Side-chain requirements of a minibinder against a PhiE125 gp8 family phage protein

This site on the PhiE125 gp8 family phage protein from Phyllobacterium poses a problem of mixed chemistry. Its strands expose aromatic and small nonpolar residues beside an arginine and acidic side chains, and its loops add several aspartates. A binder must cover the nonpolar surface while leaving nearby polar groups with partners or access to water.

Target sequence: MTMTLIKPPALEPVTLVEVRQFLRLADNNEDELLEGLVKAARETLETQTGLALINQTFRLYIDQWPSRGLIRIGKYPLQSLGPVTAFGDDGSPSVIAEHDLHLETASRPARLYIASRAGNAGALEVDFVAGFGETGKDVPDALRHAILTLVAHWYEFRGVYGAVQQPVSYPPAFERVIGLWRKVSL

Starting 70-residue binder: DDDIVIYNEAQARAYIESLDVSEEERERYKKALQKILDYAKARGFKEGDPSMIWLLYILKKFILKQIAAR

The predicted pose of the binder on its target:
């Protein structure tokens, strides 16, 4: 089972205005640096938790028919299901009809049940959207704050290049938040 | 042999031509390749995309299953 990001998030969960305010910066002279830190912090949080914060499109590749027709989708929260394509013995693609698909999004991971196997189909391609929504307003405040905390941490230590102190661990506030979200399941 | 990753149409065709199979089987595999290429075009997958490499992997897997069943 392999997953690829097809459409990245259109924006970040926090704005540069919010970041500058959090850091108490008076101007925008470091916006390029802050953009990089926000992106890195968001990607770090998403990797550590399996979350997608702003809506993103993924493609899941499955090279065997799933046991009991069950697929567990490893990104949370699942917003919508795109095309689900089965591949037959001759490589022929066939889009699975919506009435043969049952999606449970309340659980983590989300569960996709396929009611019937078309012929001897042996592979699946699943498109889906994951995220809390299209803007930072849709992202839980605790996650947005964790990003700001991590950005602030890296910003504070940016001048410690080659320094005695290297970040061996994330800030405690950030670690607490990712710990809570890493284990959320139903 | 089975660890070779097929990255594009040219490599897929070369792979099919290299098989020790009948001409009827070879034509069947070329038709399967064309179905996959047509699907990839309809989806907008480009040469080198992970989605294209995945489709060519599925084709190779299908061919190997057919050969093993002989």
């Amino acid at each position: 089972m392999t997953m690829t990001l097809i459409k990245p998030p259109a924006l970040e969960p926090v704005t540069l205005v919010e970041v500058r305010q959090f850091l108490r910066l008076a101007d925008n002279n470091e916006d390029e640096l802050l953009e990089g830190l926000v992106k890195a912090a968001r990607e770090t949080l998403e990797t550590q938790t399996g979350l997608a914060l702003i809506n993103q499109t993924f493609r899941l590749y499955i090279d065997q028919w799933p046991s009991r027709g069950l697929i567990r989708i490893g990104k949370y929260p699942l917003q919508s299901l795109g095309p689900v394509t089965a591949f037959g013995d001759d490589g022929s693609p066939s889009v699975i009809a919506e009435h043969d698909l049952h999606l449970e999004t309340a659980s983590r991971p989300a569960r996709l049940y396929i009611a019937s196997r078309a012929g001897n189909a042996g592979a699946l391609e699943v498109d889906f959207v994951a995220g809390f929504g299209e803007t930072g307003k849709d992202v839980p405040d605790a996650l947005r704050h964790a990003i700001l905390t991590l950005v602030a941490h890296w910003y504070e230590f940016r001048g410690v290049y080659g320094a005695v102190q290297q970040p061996v661990s994330y800030p405690p506030a950030f670690e607490r938040v990712i710990g809570l979200w890493r284990k959320v399941s139903l | 042999d089975d660890d070779i990753v097929i990255y594009n149409e040219a490599q897929a065709r070369a792979y099919i031509e290299s098989l020790d199979v009948s001409e009827e089987e070879r034509e069947r595999y070329k038709k399967a390749l064309q179905k996959i290429l047509d699907y990839a075009k309809a989806r907008g997958f480009k040469e080198g995309d992970p989605s294209m490499i995945w489709l060519l992997y599925i084709l190779k897997k299908f061919i190997l299953k057919q050969i093993a069943a002989r």

All structures and outcomes are computational predictions, and none has been tested experimentally. Each round is compared with the parent, the best design up to that point.

Round 1. Mutating binder leucine 55 to phenylalanine, in helix 3, is predicted to be strongly deleterious. Leu55 rests against target Phe87, whereas the variant cannot be placed reliably on the target. A rigid ring may fit this space less well than a branched aliphatic side chain.

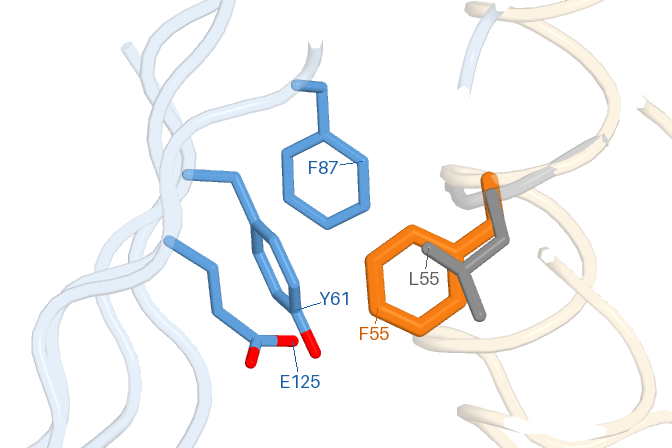
Leucine 55 to phenylalanine near target Tyr61, Phe87 and Glu125, with the old side chain gray, the new one orange and target residues blue. The close-ups each come from a single predicted structure, whose polar contacts are dashed; the text goes by what most predictions agree on, which may be fewer bonds.

Round 2. Together, alanine 32 to lysine, arginine 43 to tyrosine and phenylalanine 45 to leucine are predicted to be strongly deleterious. In the parent, helix 2 residue Ala32 grazes target Asp90, Arg43 forms salt bridges with target Glu125 and Asp127, and loop residue Phe45 lies against target Arg59 and Glu125. No dependable binding mode emerges, and the mutations' effects cannot be separated.

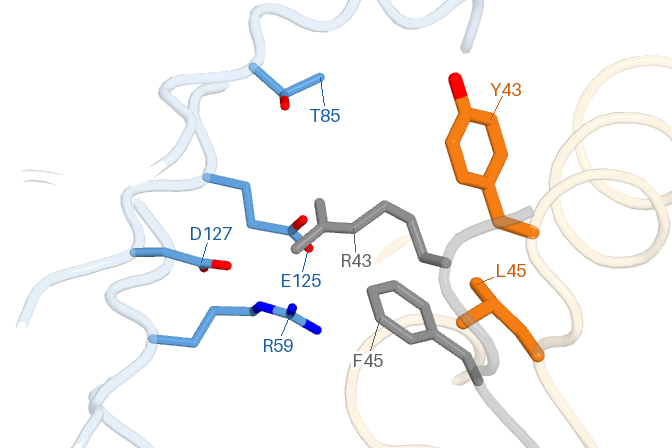
Arginine 43 to tyrosine and phenylalanine 45 to leucine, with target Arg59, Glu125 and Asp127.

Round 3. The combination of isoleucine 36 to arginine, tryptophan 54 to phenylalanine and isoleucine 58 to arginine is predicted to be deleterious. From helix 2, Ile36 covers target Gly91; from helix 3, Trp54 meets target Tyr61 and Ala123, and Ile58 also meets Ala123. The variant's placement is uncertain. Burying charges at nonpolar contacts is a possible cause.

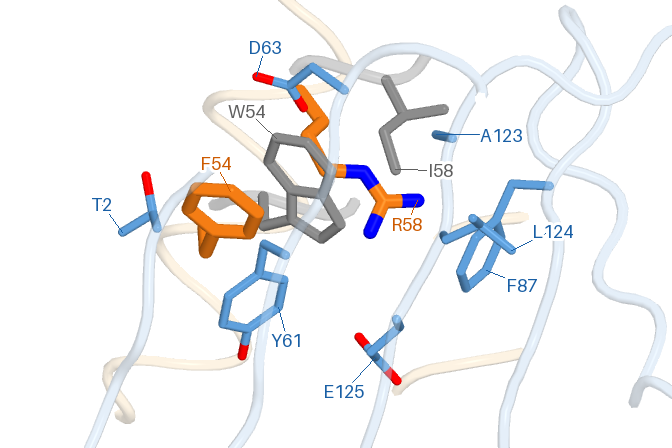
Tryptophan 54 to phenylalanine and isoleucine 58 to arginine, with target Tyr61, Phe87 and Ala123.

Round 4. Isoleucine 36 to histidine, serine 51 to isoleucine and phenylalanine 62 to tyrosine are jointly predicted to be strongly deleterious. In helix 3 of the parent, Ser51 hydrogen-bonds to target Arg59 and Tyr61, and Phe62 lies against target Asp89 and Asp90. Isoleucine lacks serine's hydroxyl, but without a reliable complex no single mutation can be blamed.

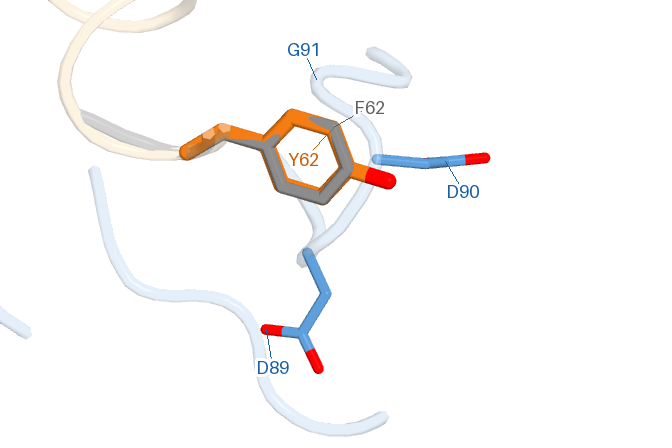
Phenylalanine 62 to tyrosine, overlaid on the parent's pose, with target Asp89, Asp90 and Gly91.

Round 5. A strongly deleterious effect is predicted for alanine 32 to methionine, tyrosine 39 to alanine and isoleucine 58 to lysine together. Tyr39, in helix 2, hydrogen-bonds to target Thr85 and Glu125 while contacting target Phe87 and Pro93. Alanine offers neither ring nor hydroxyl, although the other mutations may also contribute to the poorly defined complex.

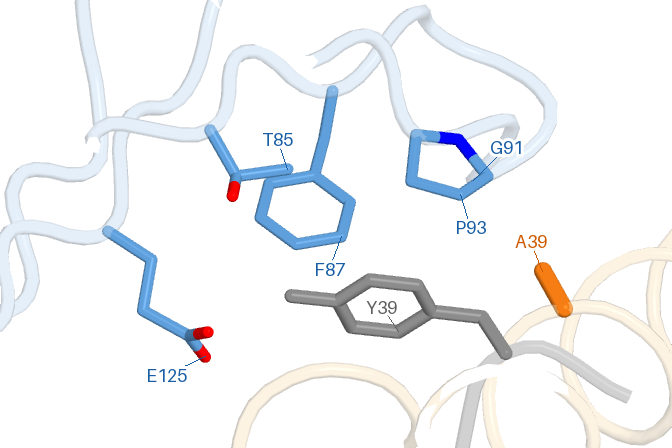
Tyrosine 39 to alanine, with target Thr85, Phe87, Pro93 and Glu125.

Round 6. Alone, alanine 32 to arginine is predicted to be strongly deleterious. Although Ala32 sits beside the negatively charged target Asp90, the arginine variant finds no convincing orientation. Lysine and methionine here also appeared in deleterious variants, suggesting little room for a long side chain.

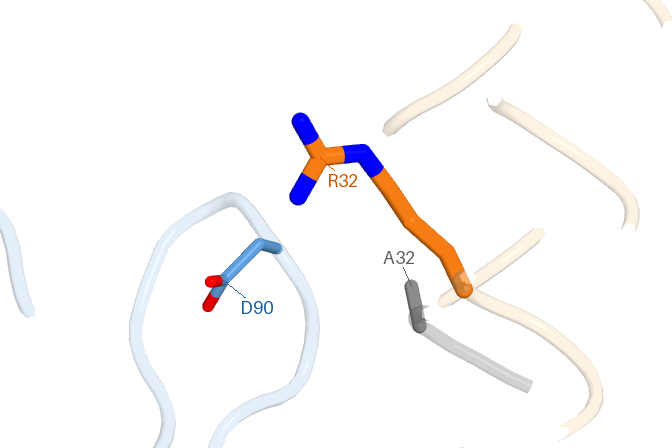
Alanine 32 to arginine, with target Asp90.

Round 7. Tyrosine 39 to leucine is predicted to be strongly deleterious. Leucine keeps nonpolar bulk but cannot hydrogen-bond to target Thr85 and Glu125, and the binder's position becomes uncertain. This spot probably needs tyrosine's hydroxyl, its flat ring, or both.

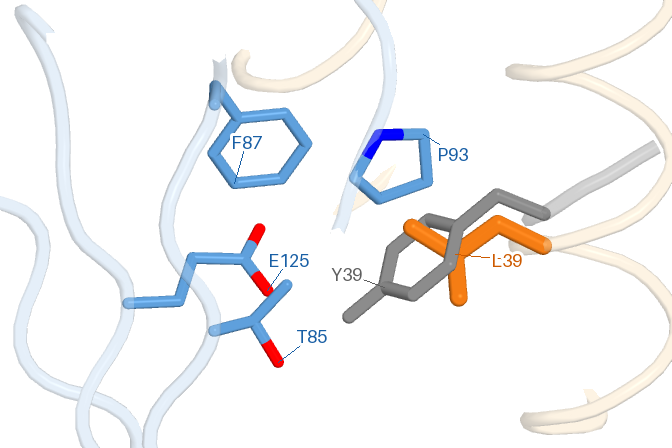
Tyrosine 39 to leucine, with target Thr85, Phe87, Pro93 and Glu125.

Round 8. The mutation phenylalanine 62 to lysine is predicted to be deleterious. Lysine could in principle pair with target Asp89 and Asp90, but no trustworthy complex results. The ring's packing against this loop may matter more than complementary charge.

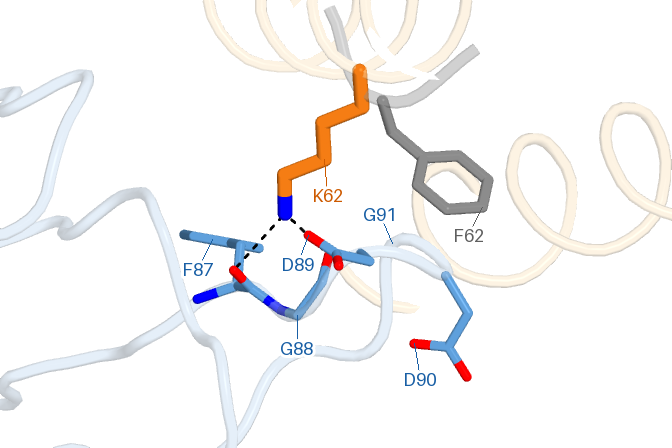
Phenylalanine 62 to lysine, with target Phe87, Asp89 and Asp90.

Round 9. Combining isoleucine 36 to methionine, phenylalanine 45 to methionine and isoleucine 58 to leucine is predicted to be neutral. Met36 still covers target Gly91, Met45 only skims target Arg59 and Glu125, and Leu58 reaches target Phe87 as well as Ala123. Gains and losses may cancel, and the starting design remains the parent.

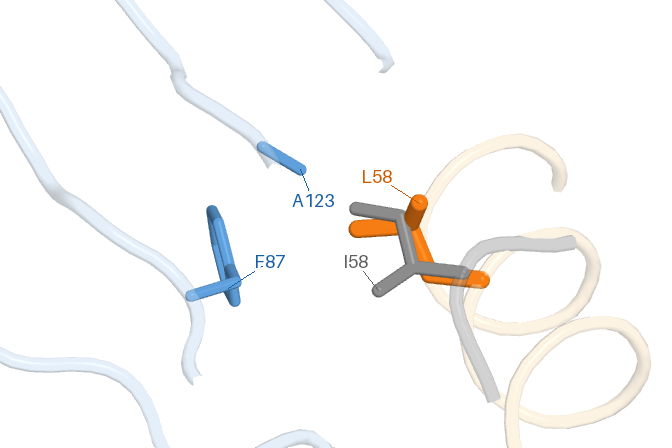
Isoleucine 58 to leucine, with target Phe87 and Ala123.

Round 10. On its own, serine 51 to isoleucine is predicted to be deleterious. Ile51 touches target Tyr61, but the hydrogen bonds to it and Arg59 disappear and the binder shifts. Binder Leu59 gains target Asp90, while binder Lys35 loses its polar links to Asp90 and Ser92, and binder Tyr57 its bond to target Asp63. The small hydroxyl side chain appears to help position the whole binder.

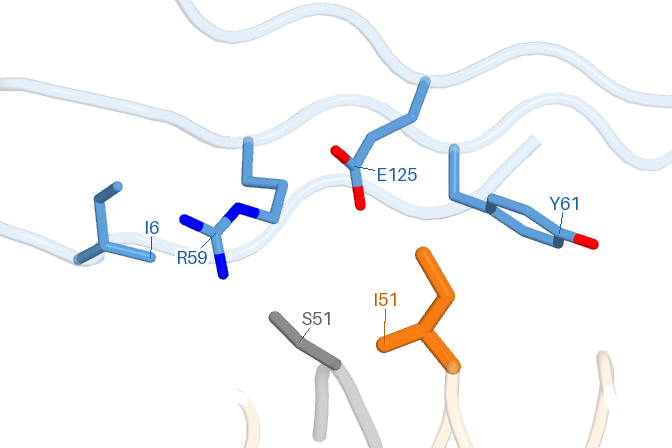
Serine 51 to isoleucine, with target Ile6, Arg59 and Tyr61.

Round 11. Arginine 43 to serine, leucine 55 to tyrosine and isoleucine 58 to methionine are collectively predicted to be deleterious. Ser43 gives up the salt bridges to target Glu125 and Asp127. Tyr55 leaves target Phe87 and hydrogen-bonds to target Arg59 and Glu125, while Met58 contacts Phe87 and Ala123. Binder Tyr39 and Ser51 lose their bonds to Thr85 and Arg59, respectively, so the new polar contacts may come at the expense of existing ones.

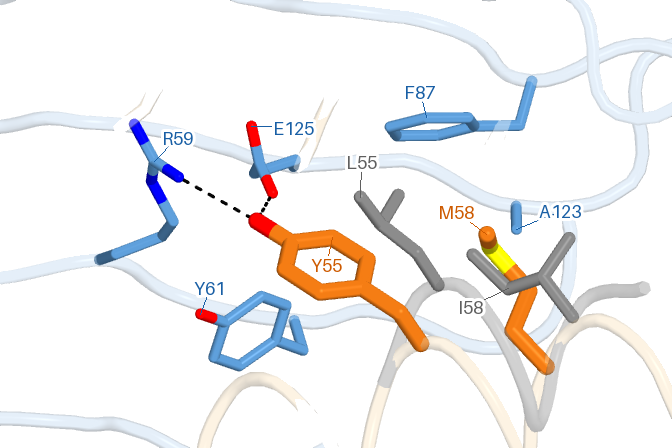
Leucine 55 to tyrosine and isoleucine 58 to methionine, with target Arg59, Phe87, Ala123 and Glu125.

Round 12. Alanine 32 to threonine is predicted to be beneficial. Where alanine grazed target Asp90, threonine settles against target Gly91, and binder Arg43 gains target Pro83. Binder Ile36 leaves Gly91, and binder Lys35 loses its links to Asp90 and Ser92. A compact side chain plausibly suits this turn, though the contacts do not fully explain the gain. This variant becomes the parent.

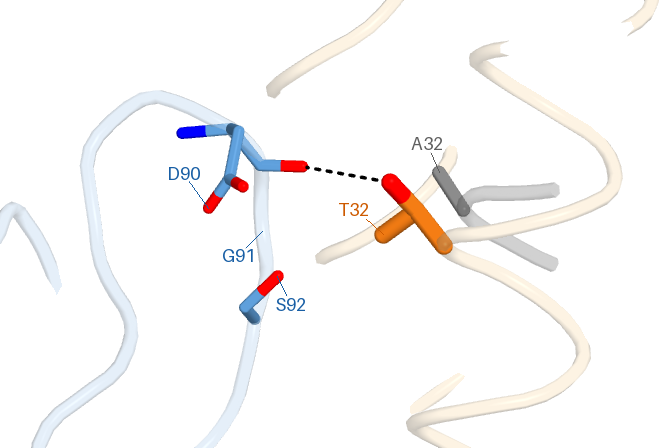
Alanine 32 to threonine, with target Asp90, Gly91 and Ser92.

Round 13. For tryptophan 54 to asparagine, the predicted effect is neutral. Trp54 now spans target Tyr61, Phe87, Ala123 and Glu125, whereas asparagine retains only Tyr61. Binder Ile58 gains Tyr61, and binder Lys61 forms a salt bridge with target Asp63, perhaps compensating for this and for lost hydrogen bonds from binder Ser51 and Tyr57. The parent is unchanged.

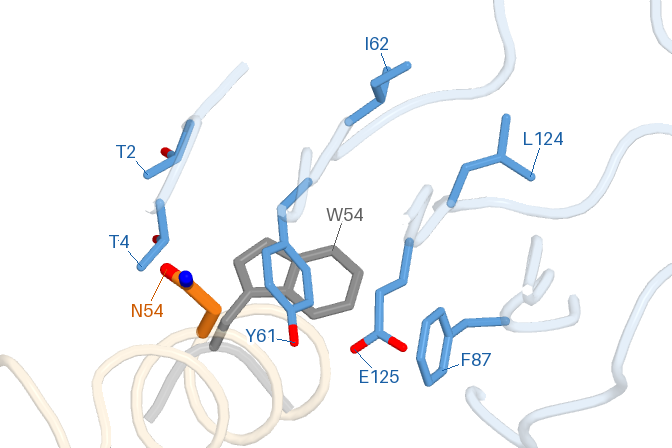
Tryptophan 54 to asparagine, with target Tyr61, Phe87 and Glu125.

Round 14. Isoleucine 58 to valine is predicted to be deleterious. The shorter side chain keeps target Phe87 and Ala123 but no longer reaches target Asp63. It probably fills this nonpolar space less completely.

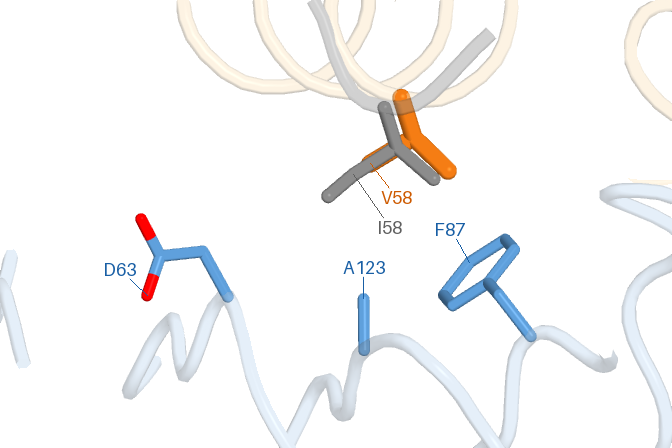
Isoleucine 58 to valine, with target Asp63, Phe87 and Ala123.

Round 15. Lysine 35 to asparagine, in helix 2, is predicted to be strongly beneficial. The parent's lysine only brushes target Ser92 and Pro93, whereas asparagine hydrogen-bonds to the backbone of target Asp90 and lies against Gly91. Binder Thr32 moves to Asp90, Ile36 regains Gly91, and Tyr39 gains Phe87 while losing its bond to Thr85. The short amide probably seats the helix against the exposed backbone. The mutation is carried forward.

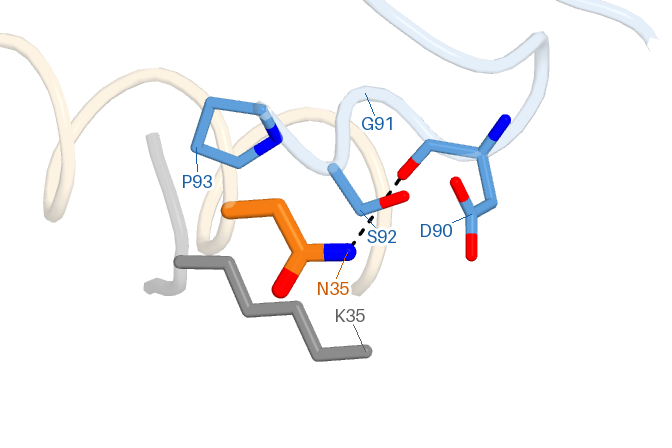
Lysine 35 to asparagine, with target Asp90, Gly91, Ser92 and Pro93.

Round 16. Isoleucine 36 to leucine, phenylalanine 45 to tyrosine and isoleucine 58 to leucine are together predicted to be beneficial. Leu36 adds target Phe87 to its Gly91 contact, and Leu58 keeps Phe87 and Ala123. Tyr45 preserves the ring's packing against target Arg59 and Glu125 and adds hydrogen bonds to both. Binder Tyr39 recovers its bond to Thr85, although binder Lys61 loses a salt bridge to Asp63. No mutation can be credited individually, and all three enter the parent.

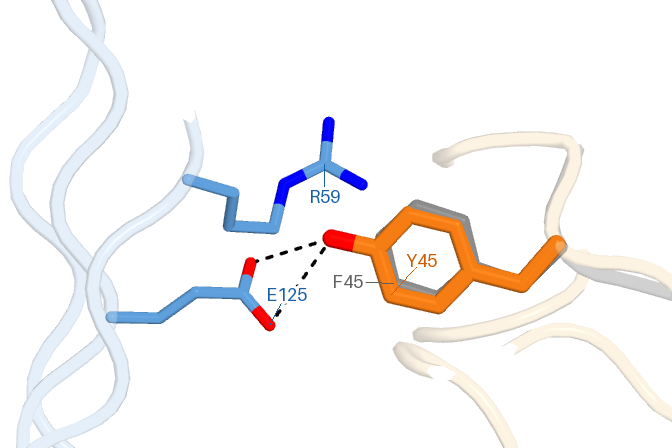
Phenylalanine 45 to tyrosine, with target Arg59 and Glu125.

Round 17. Arginine 43 to lysine is predicted to be neutral. Lysine keeps the salt bridge to target Asp127, loses that to Glu125, and remains near the like-charged target Arg59. Either cation seems adequate, and the parent retains arginine.

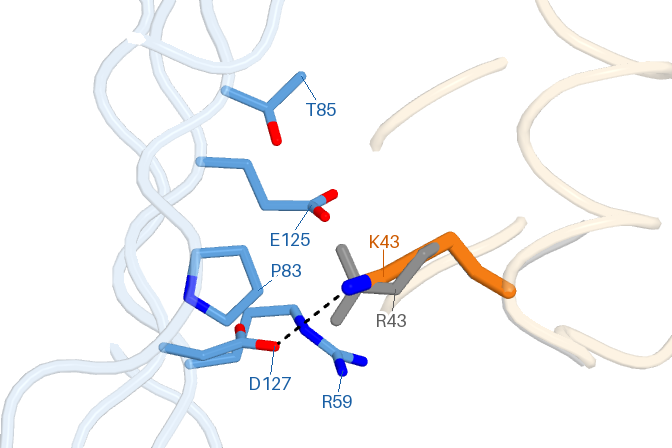
Arginine 43 to lysine, with target Arg59, Glu125 and Asp127.

The best design is the round 16 variant, carrying Thr32, Asn35, Leu36, Tyr45 and Leu58. Its interface is modelled with confidence, and it is predicted to be a large improvement on the start.

Final sequence: DDDIVIYNEAQARAYIESLDVSEEERERYKKTLQNLLDYAKARGYKEGDPSMIWLLYLLKKFILKQIAAR

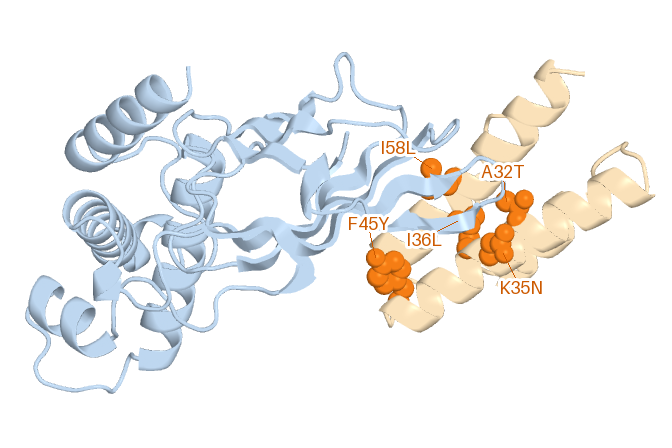
The final complex, with the target pale blue, the binder pale orange and side chains that differ from the start as orange spheres.

At the target's Asp90–Gly91 turn, the predictions favor compact polar residues: threonine at binder position 32 and asparagine at 35. Around target Phe87 and Ala123, they favor aliphatic side chains, with leucine at 36 and 55, and leucine or isoleucine at 58, alongside phenylalanine at 62. The polar patch of target Arg59, Tyr61, Thr85, Glu125 and Asp127 suits hydroxyl groups from binder Tyr39, Ser51 and possibly Tyr45, with a cation at 43. Binder Trp54 makes broad contact but appears replaceable.

The predictions disfavor long side chains at binder position 32, aromatic rings at 55, valine at 58, and nonpolar replacements for Tyr39 or Ser51. They also argue against adding positive charge merely because an aspartate is near, as at 32 and 62.